# Minibinder edits against Pseudomonas aeruginosa phosphopantetheine adenylyltransferase

The target was phosphopantetheine adenylyltransferase from Pseudomonas aeruginosa.

Target sequence: MNRVLYPGTFDPITKGHGDLIERASRLFDHVIIAVAASPKKNPLFSLEQRVALAQEVTKHLPNVEVVGFSTLLAHFVKEQKANVFLRGLRAVSDFEYEFQLANMNRQLAPDVESMFLTPSEKYSFISSTLVREIAALGGDISKFVHPAVADALAERFKR

Starting binder: GEEAFYRAAFAESGDAVLERIRAGESLDAIERMLERERREWIRRSGQFPPRRARRRLNRIFAALARFLWEQHVEFQ

A model of the two together, with the target as the first chain:
């Protein structure tokens, strides 16, 4: 049974993430969105909020599960019985570096392959960092995120 | 050559990250090591054009920091 794990901070989940998750859901028996509990510095949203938003965004996909994790990713992927790490390859990514990072992941979790999906052109420039920056400046982010995420961002940046 | 220099920076610093992850060091400790490595590799790049070397090394260490973030984020 092919189980893929998509790790990240998802602070917040974007339409770029949603695109990759939707496509992964058609390729794998089960998709785990693994939300990092502690992304080191003051995440915009709590772990609970990030998990809830990701669940809302993906609730139309019956084979997608959202799980928070706080242990080493290489250990968590074994706990989840996943055999693939999903990675998004953005247009500006340095593929040589992504190749090397996949090799480092293989050293930590030898039974898990890294798989790259290219984003659709529509979403190739979207990142959580970009969304957070635009929202903090009062910009319109509705084209980059699910409406529930847009509502959460609006609430977060209320004066 | 120059490309071999950058490949070495990535490989050696990547190996150091893996070694410290296996040793159970905290995210903060490994990030501090990465910052020290970045500064040292920039210092060692004196024979190359400084703007290009700094740009290349910053990108390498940003990639290694991203890898580290993806593995585990926990204060110890």
């Amino acid at each position: 049974m092919n189980r893929v794990l998509y790790p990240g901070t998802f602070d917040p989940i974007t339409k770029g993430h949603g695109d990759l998750i939707e496509r992964a859901s058609r390729l794998f028996d089960h998709v785990i969105i693994a939300v990092a509990a502690s992304p080191k510095k003051n995440p915009l949203f709590s772990l609970e909020q990030r998990v809830a938003l990701a669940q809302e965004v993906t609730k139309h996909l019956p084979n997608v599960e959202v799980v928070g994790f706080s242990t080493l990713l290489a250990h968590f992927v074994k706990e989840q019985k996943a055999n693939v790490f999903l990675r998004g390859l953005r247009a500006v990514s340095d593929f040589e570096y992504e190749f090397q990072l996949a090799n480092m992941n293989r050293q930590l979790a030898p039974d898990v392959e890294s798989m790259f999906l290219t984003p659709s052109e529509k979403y190739s420039f979207i990142s959580s960092t970009l969304v957070r920056e635009i929202a903090a400046l009062g910009g319109d982010i509705s084209k980059f995120v699910h409406p529930a995420v847009a509502d959460a961002l609006a609430e977060r940046f209320k004066r | 050559g120059e490309e071999a220099f950058y490949r070495a920076a990535f490989a050696e610093s990547g190996d150091a990250v893996l070694e410290r992850i296996r040793a159970g060091e905290s995210l903060d400790a490994i990030e501090r090591m990465l910052e020290r490595e970045r500064r040292e590799w920039i210092r060692r790049s004196g024979q190359f054009p400084p703007r290009r070397a700094r740009r290349r090394l910053n990108r390498i260490f940003a990639a290694l920091a991203r890898f580290l973030w993806e593995q585990h984020v926990e204060f110890q």

All structures and effects on binding were computed, not measured, with each outcome resting on a structure prediction model's assessment of the interface.

Round 1. L18V/H72F was predicted to improve binding and became the template, the design on which further edits were made. Binder Val18, in helix 1, kept leucine's contacts with target Met104, Gln107 and Leu108. In helix 3, Phe72 lay against target Leu72 as histidine had, plausibly a better nonpolar match, though neither edit was tested alone.

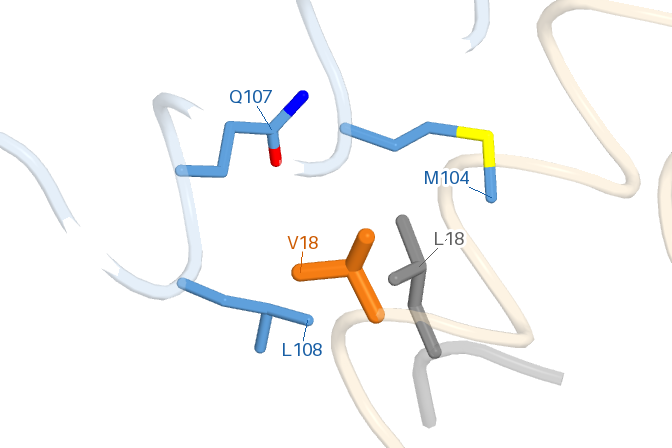
L18V beside target Met104, Gln107 and Leu108, with the old side chain gray, the new one orange and target residues blue. Dashes in these pictures mark polar contacts in a single prediction; a bond that most other predictions lack is treated as absent in the text.

Round 2. Q71S left predicted binding about the same, and the template stayed. Binder Gln71, late in helix 3, had hydrogen-bonded to target Asn105 and the Ala74 backbone and touched Leu73 and Leu108. Serine kept only the backbone-to-backbone bond with target Leu73, suggesting that the longer side chain was dispensable in this setting.

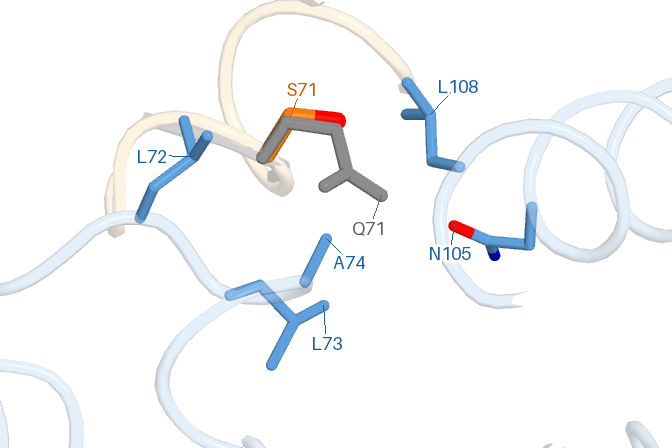
Q71S with target Leu73, Ala74, Asn105 and Leu108.

Round 3. V73Q gave a predicted gain and was carried forward. In the binder's C-terminal loop, glutamine retained valine's backbone bonds to target Ser38 and its packing against Phe69, Ser70 and Thr71, though not Ala36. It added hydrogen bonds to the backbone of target Ser70 and Thr71, which valine's side chain cannot make and which may explain the gain.

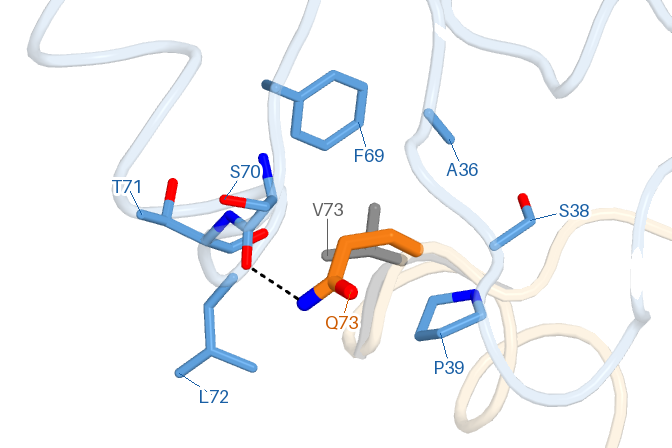
V73Q with target Ala36, Ser38, Phe69, Ser70 and Thr71.

Round 4. V18L/Q73G was a probable predicted loss and was not kept. The restored binder Leu18 met the same three target residues as valine. Gly73 gave up glutamine's contacts with target Phe69, Ser70 and Thr71, retaining only a backbone bond to Ser38. Either edit could have contributed.

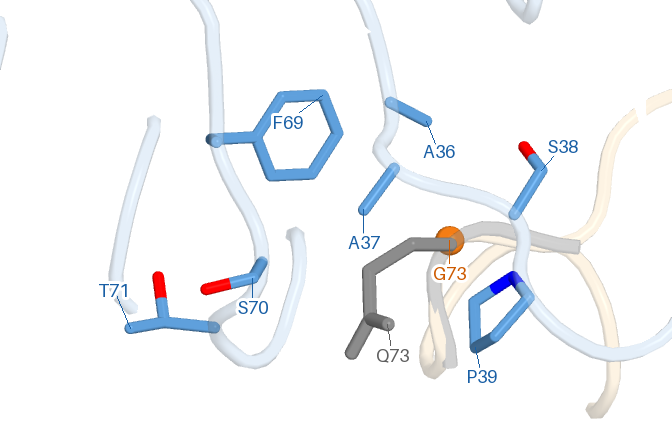
Q73G with target Ser38, Phe69, Ser70 and Thr71.

Round 5. A11L/I60V made no appreciable difference to predicted binding and was set aside. Binder position 11, in helix 1, only grazed target Gln100 with either side chain. Shortening Ile60 in helix 3 loosened its contact with target Tyr97, so a slightly smaller nonpolar residue seemed tolerable there.

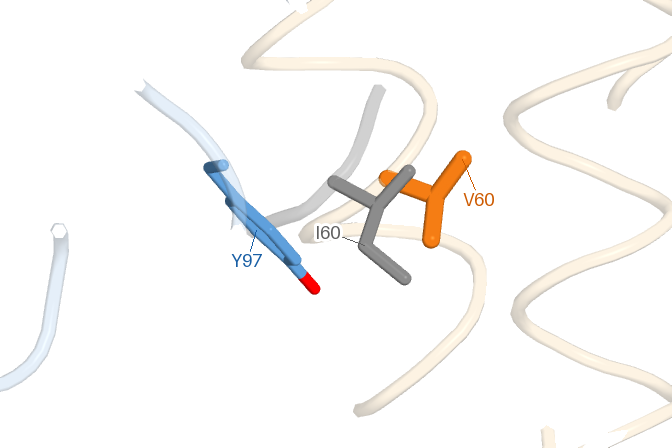
I60V beside target Tyr97.

Round 6. Q71S/Q73G was predicted to impair binding severely, and the template stood. The binder could no longer be placed reliably. Its two glutamines had hydrogen-bonded to target Ser70, Thr71, Ala74 and Asn105. Since Q71S alone had been tolerated beside Val73, this end of the binder may have needed a substantial side chain at one of the two positions.

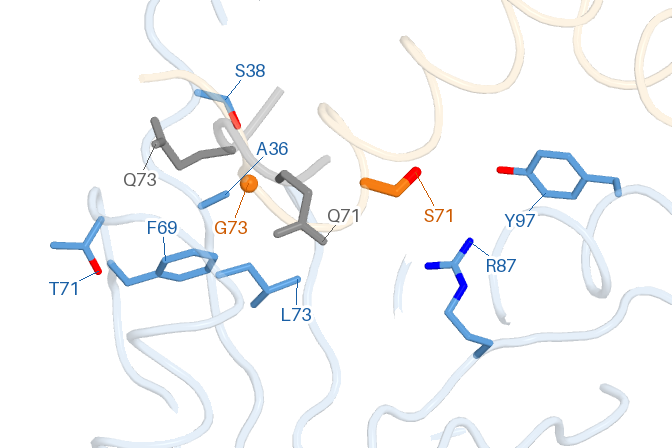
Q71S/Q73G with target Ser38, Phe69, Thr71 and Leu73.

Round 7. With A8Q/F10L, predicted binding was essentially unchanged, and neither edit was retained. Binder position 8 made no steady target contact before or after. Leu10, in helix 1, still met target Tyr97 and Gln100 but lacked phenylalanine's reach to Leu101, suggesting that an aromatic ring was not required.

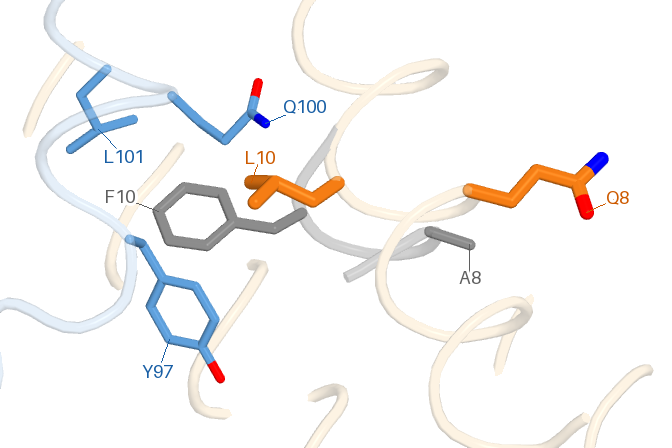
A8Q/F10L with target Tyr97, Gln100 and Leu101.

Round 8. Q71N/E74L brought a predicted loss and was dropped. Binder Asn71, like serine earlier, kept only the backbone bond to target Leu73. In the loop, Leu74 touched target Lys41 but lost glutamate's hydrogen bonds to the Lys40 and Lys41 backbone. The tolerance of serine at 71 pointed toward E74L as the costlier edit, without proving it.

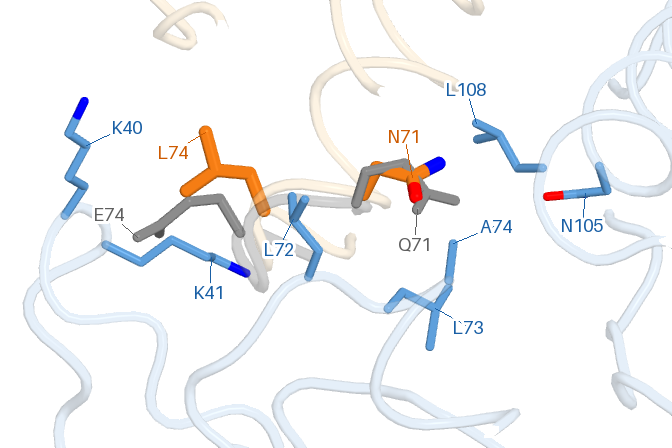
Q71N/E74L with target Lys40, Lys41, Leu73 and Asn105.

Round 9. Q71V was about neutral for predicted binding, so the template kept glutamine. Valine preserved the backbone bond to target Leu73 while losing the contacts with Ala74, Asn105 and Leu108. Binder Gln73 also lost its bonds to target Ser70 and Thr71, a caution against crediting too much to individual hydrogen bonds.

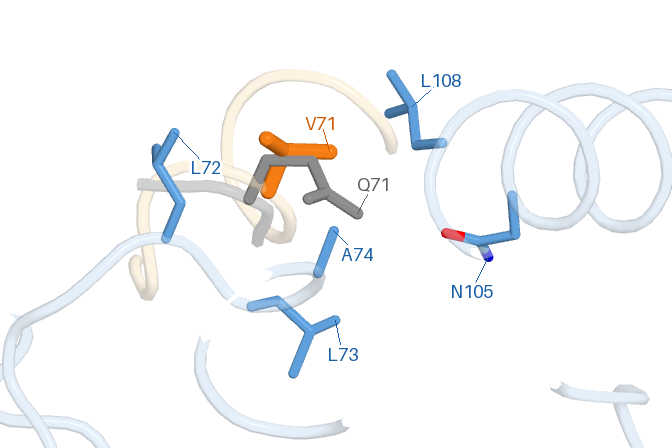
Q71V with target Leu73, Ala74, Asn105 and Leu108.

Round 10. F10H/Q76E produced a large predicted loss and was discarded. No dependable model of the complex emerged. Binder Phe10 had rested against target Tyr97, Gln100 and Leu101, whereas the terminal Gln76 had only brushed Lys41. A polar histidine may have suited that largely nonpolar patch poorly, although the added terminal charge could also have mattered.

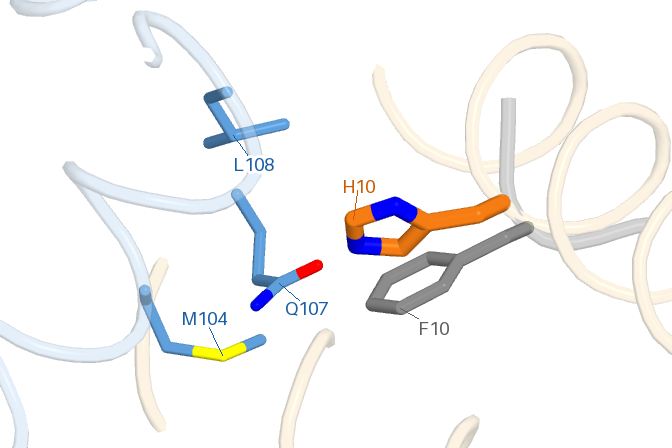
F10H with target Met104, Gln107 and Leu108, the old binder overlaid on the new pose.

Round 11. F67W/F72Y was predicted to impair binding greatly and was not adopted. In helix 3, binder Phe67 had nestled among target Leu101, Met104, Asn105 and Leu108, with Phe72 against target Leu72. Extra bulk or polarity may have disturbed these contacts, but the new pose was too uncertain to tell.

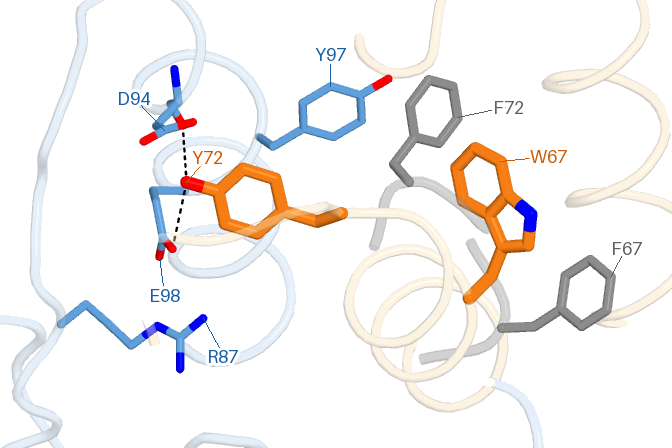
F67W/F72Y with target Arg87, Asp94, Tyr97 and Glu98, the old binder overlaid on the new pose.

Round 12. F10L/Q73G yielded a predicted gain and became the template. Binder Leu10 contacted target Tyr97 and Gln100 but not Leu101, and Gly73 kept just a backbone bond to target Ser38. These reduced contacts did not explain the gain. Q73G had fared worse when paired with V18L or Q71S, so its effect may have depended on the accompanying residues.

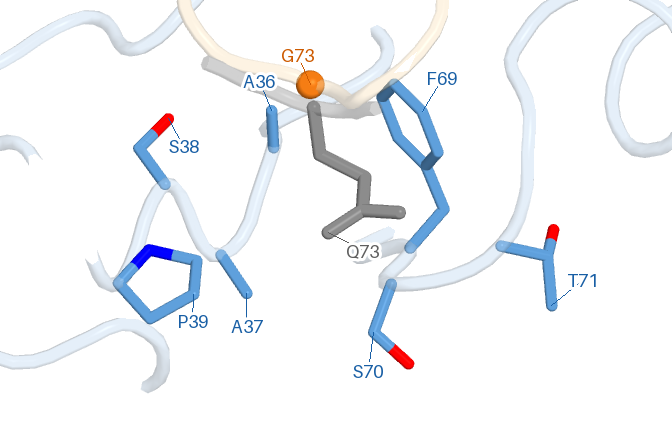
Q73G with target Ala36, Ser38, Phe69 and Thr71.

Round 13. A11D/R56E had little effect on predicted binding, leaving the template in place. Binder Asp11 remained at the fringe of target Gln100. Reversing the charge at position 56, in helix 3, removed a salt bridge to target Glu96. New bridges from binder Arg7 to target Glu96 and binder Arg59 to target Asp94 may have compensated.

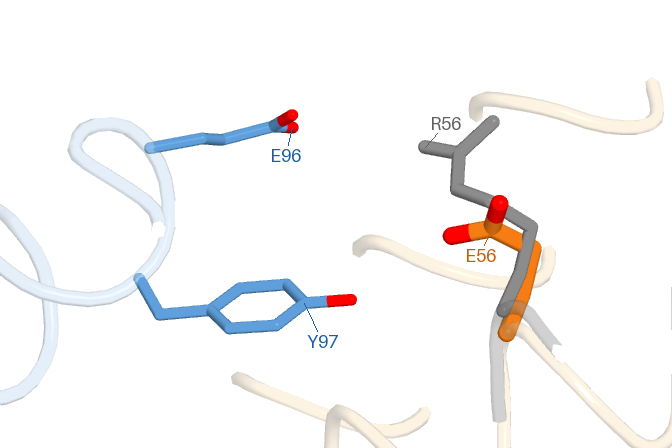
R56E with target Glu96 and Tyr97.

Round 14. G14Q/I60E led to a large predicted loss and was rejected. Binder Gln14, in helix 1, pressed against target Met104, which glycine had scarcely reached. Glu60 exchanged isoleucine's packing against target Tyr97 for a hydrogen bond to Gln100. Binder Leu10 and Val18 also lost packing contacts, suggesting that the added bulk, the charge or both disrupted the nonpolar face.

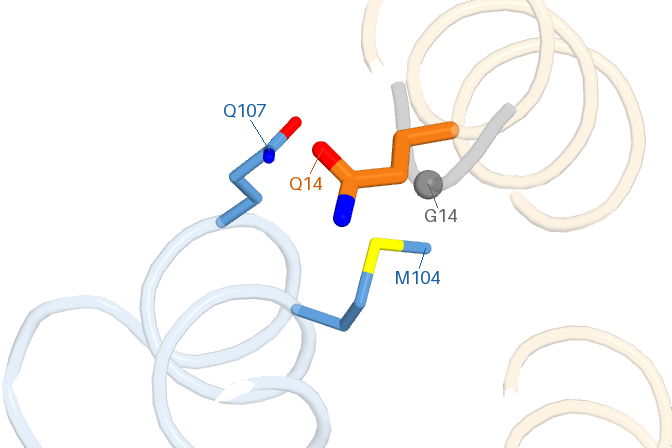
G14Q with target Met104 and Gln107.

Round 15. L10H/G73Q was predicted to impair binding sharply, and the template held. Binder Leu10 had covered target Tyr97 and Gln100; the variant had no reliable placement from which to read contacts. Because Gln73 had served in an earlier template, and both His10 variants fared badly, histidine was the likelier cause.

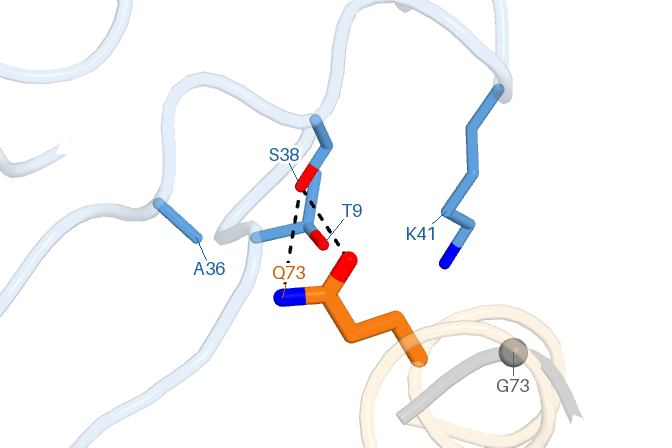
G73Q with target Thr9, Ala36, Ser38 and Lys41, the old binder overlaid on the new pose.

Round 16. After G14A/R22E, predicted binding stayed roughly level, and the edits were not kept. Binder Ala14 met target Gln100 and Met104, so there appeared to be room for a methyl group. Farther along helix 1, Glu22 traded arginine's packing and hydrogen bond at target Gln107 for contact with Leu108. The two effects may have been small or offsetting.

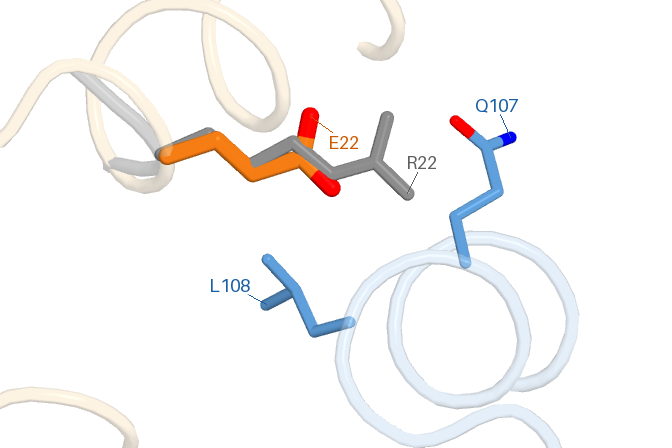
R22E with target Gln107 and Leu108.

Round 17. L27F/Q76R gave neither a predicted gain nor a loss, and the template remained. Binder Phe27, in helix 2, lay against target Lys40 as leucine had. Arg76 brought a positive charge near target Arg90 with no evident net penalty, perhaps because a chain end can move easily.

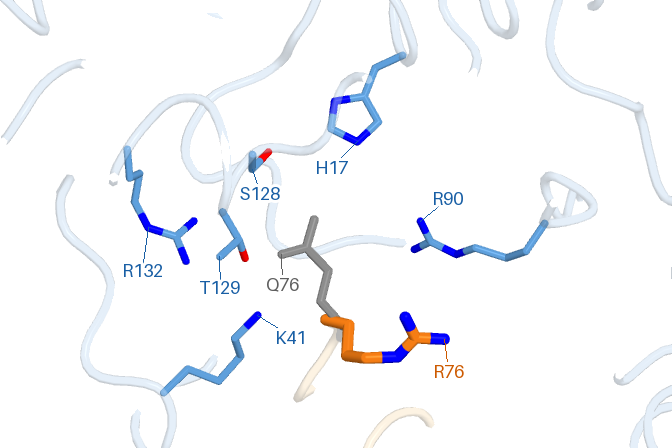
Q76R with target Lys41, Arg90 and Arg132.

Round 18. F67W/Q71V was predicted to impair binding and was dropped. Binder Trp67 kept phenylalanine's four target partners and added a hydrogen bond to target Asn105, while Val71 lost glutamine's side-chain bonds. Binder Val17 and Val18 lost contact with target Met104 and Leu108, respectively. As Q71V had been neutral on an earlier template, the larger ring may have crowded helix 1 away, although valine could have mattered more beside Gly73.

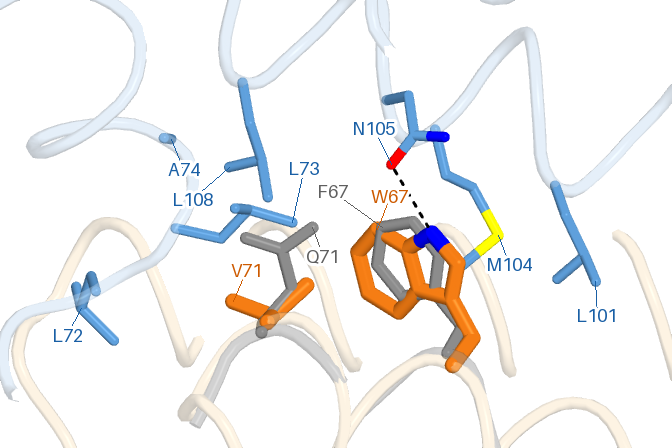
F67W/Q71V with target Leu73, Leu101, Met104, Asn105 and Leu108.

Round 19. G73Q/Q76L resulted in a predicted loss and was not retained. Binder Gln73 regained its packing and its bonds to the backbone of target Ser70 and Thr71, while Leu76 only skimmed target Lys41 and Arg90. The richer contacts did not account for the loss, which was consistent with glycine suiting the Leu10 template, though Q76L was not tested separately.

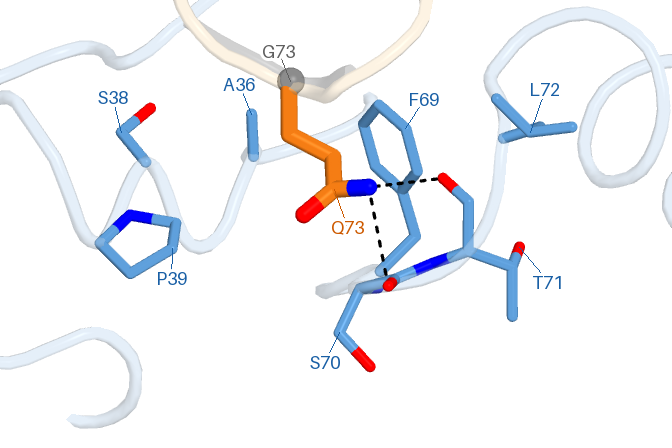
G73Q with target Ala36, Ser38, Phe69, Ser70 and Thr71.

The best design was the template from round 12, carrying F10L/L18V/H72F/V73G relative to the start. It was predicted to bind far better than the starting binder, with a confidently modelled interface.

Final binder: GEEAFYRAALAESGDAVVERIRAGESLDAIERMLERERREWIRRSGQFPPRRARRRLNRIFAALARFLWEQFGEFQ

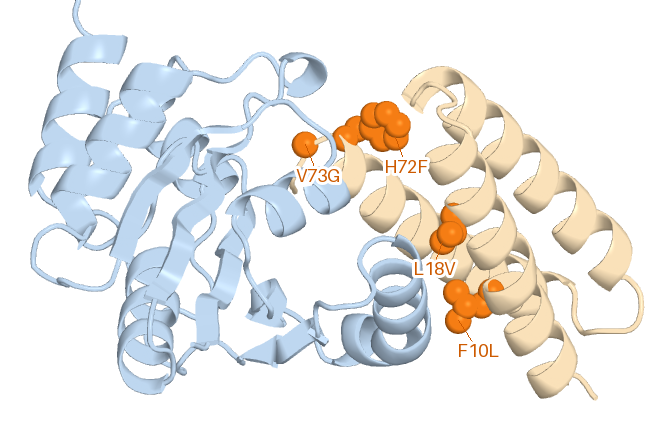
The final complex, with the target pale blue, the binder pale orange and side chains that differ from the start as orange spheres.

The predictions favored a nonpolar binder face against the target helix bearing Tyr97, Leu101, Met104 and Leu108. Binder Leu10, Val17, Val18, Ile21, Ile60, Ala63, Leu64 and Phe67 supplied it, with Phe72 covering target Leu72. Binder position 10 accepted leucine or phenylalanine, 14 glycine or alanine, and 60 isoleucine or valine. Around this face, binder Asp28, Arg66 and Glu70 paired with target Lys40, Glu98 and Arg87, respectively, although these positions were never edited.

Toward the binder's C terminus, the predictions favored backbone bonds from position 71 to target Leu73 and from 73 to target Ser38, with Glu74 bonding to the backbone of target Lys40 and Lys41. Binder Gly73 did best alongside Leu10, Val18 and Gln71. The changes to avoid, all inferred from paired edits, were histidine at 10, tryptophan at 67, leucine at 74, a bulky 14 together with a charged 60, and small side chains at both 71 and 73.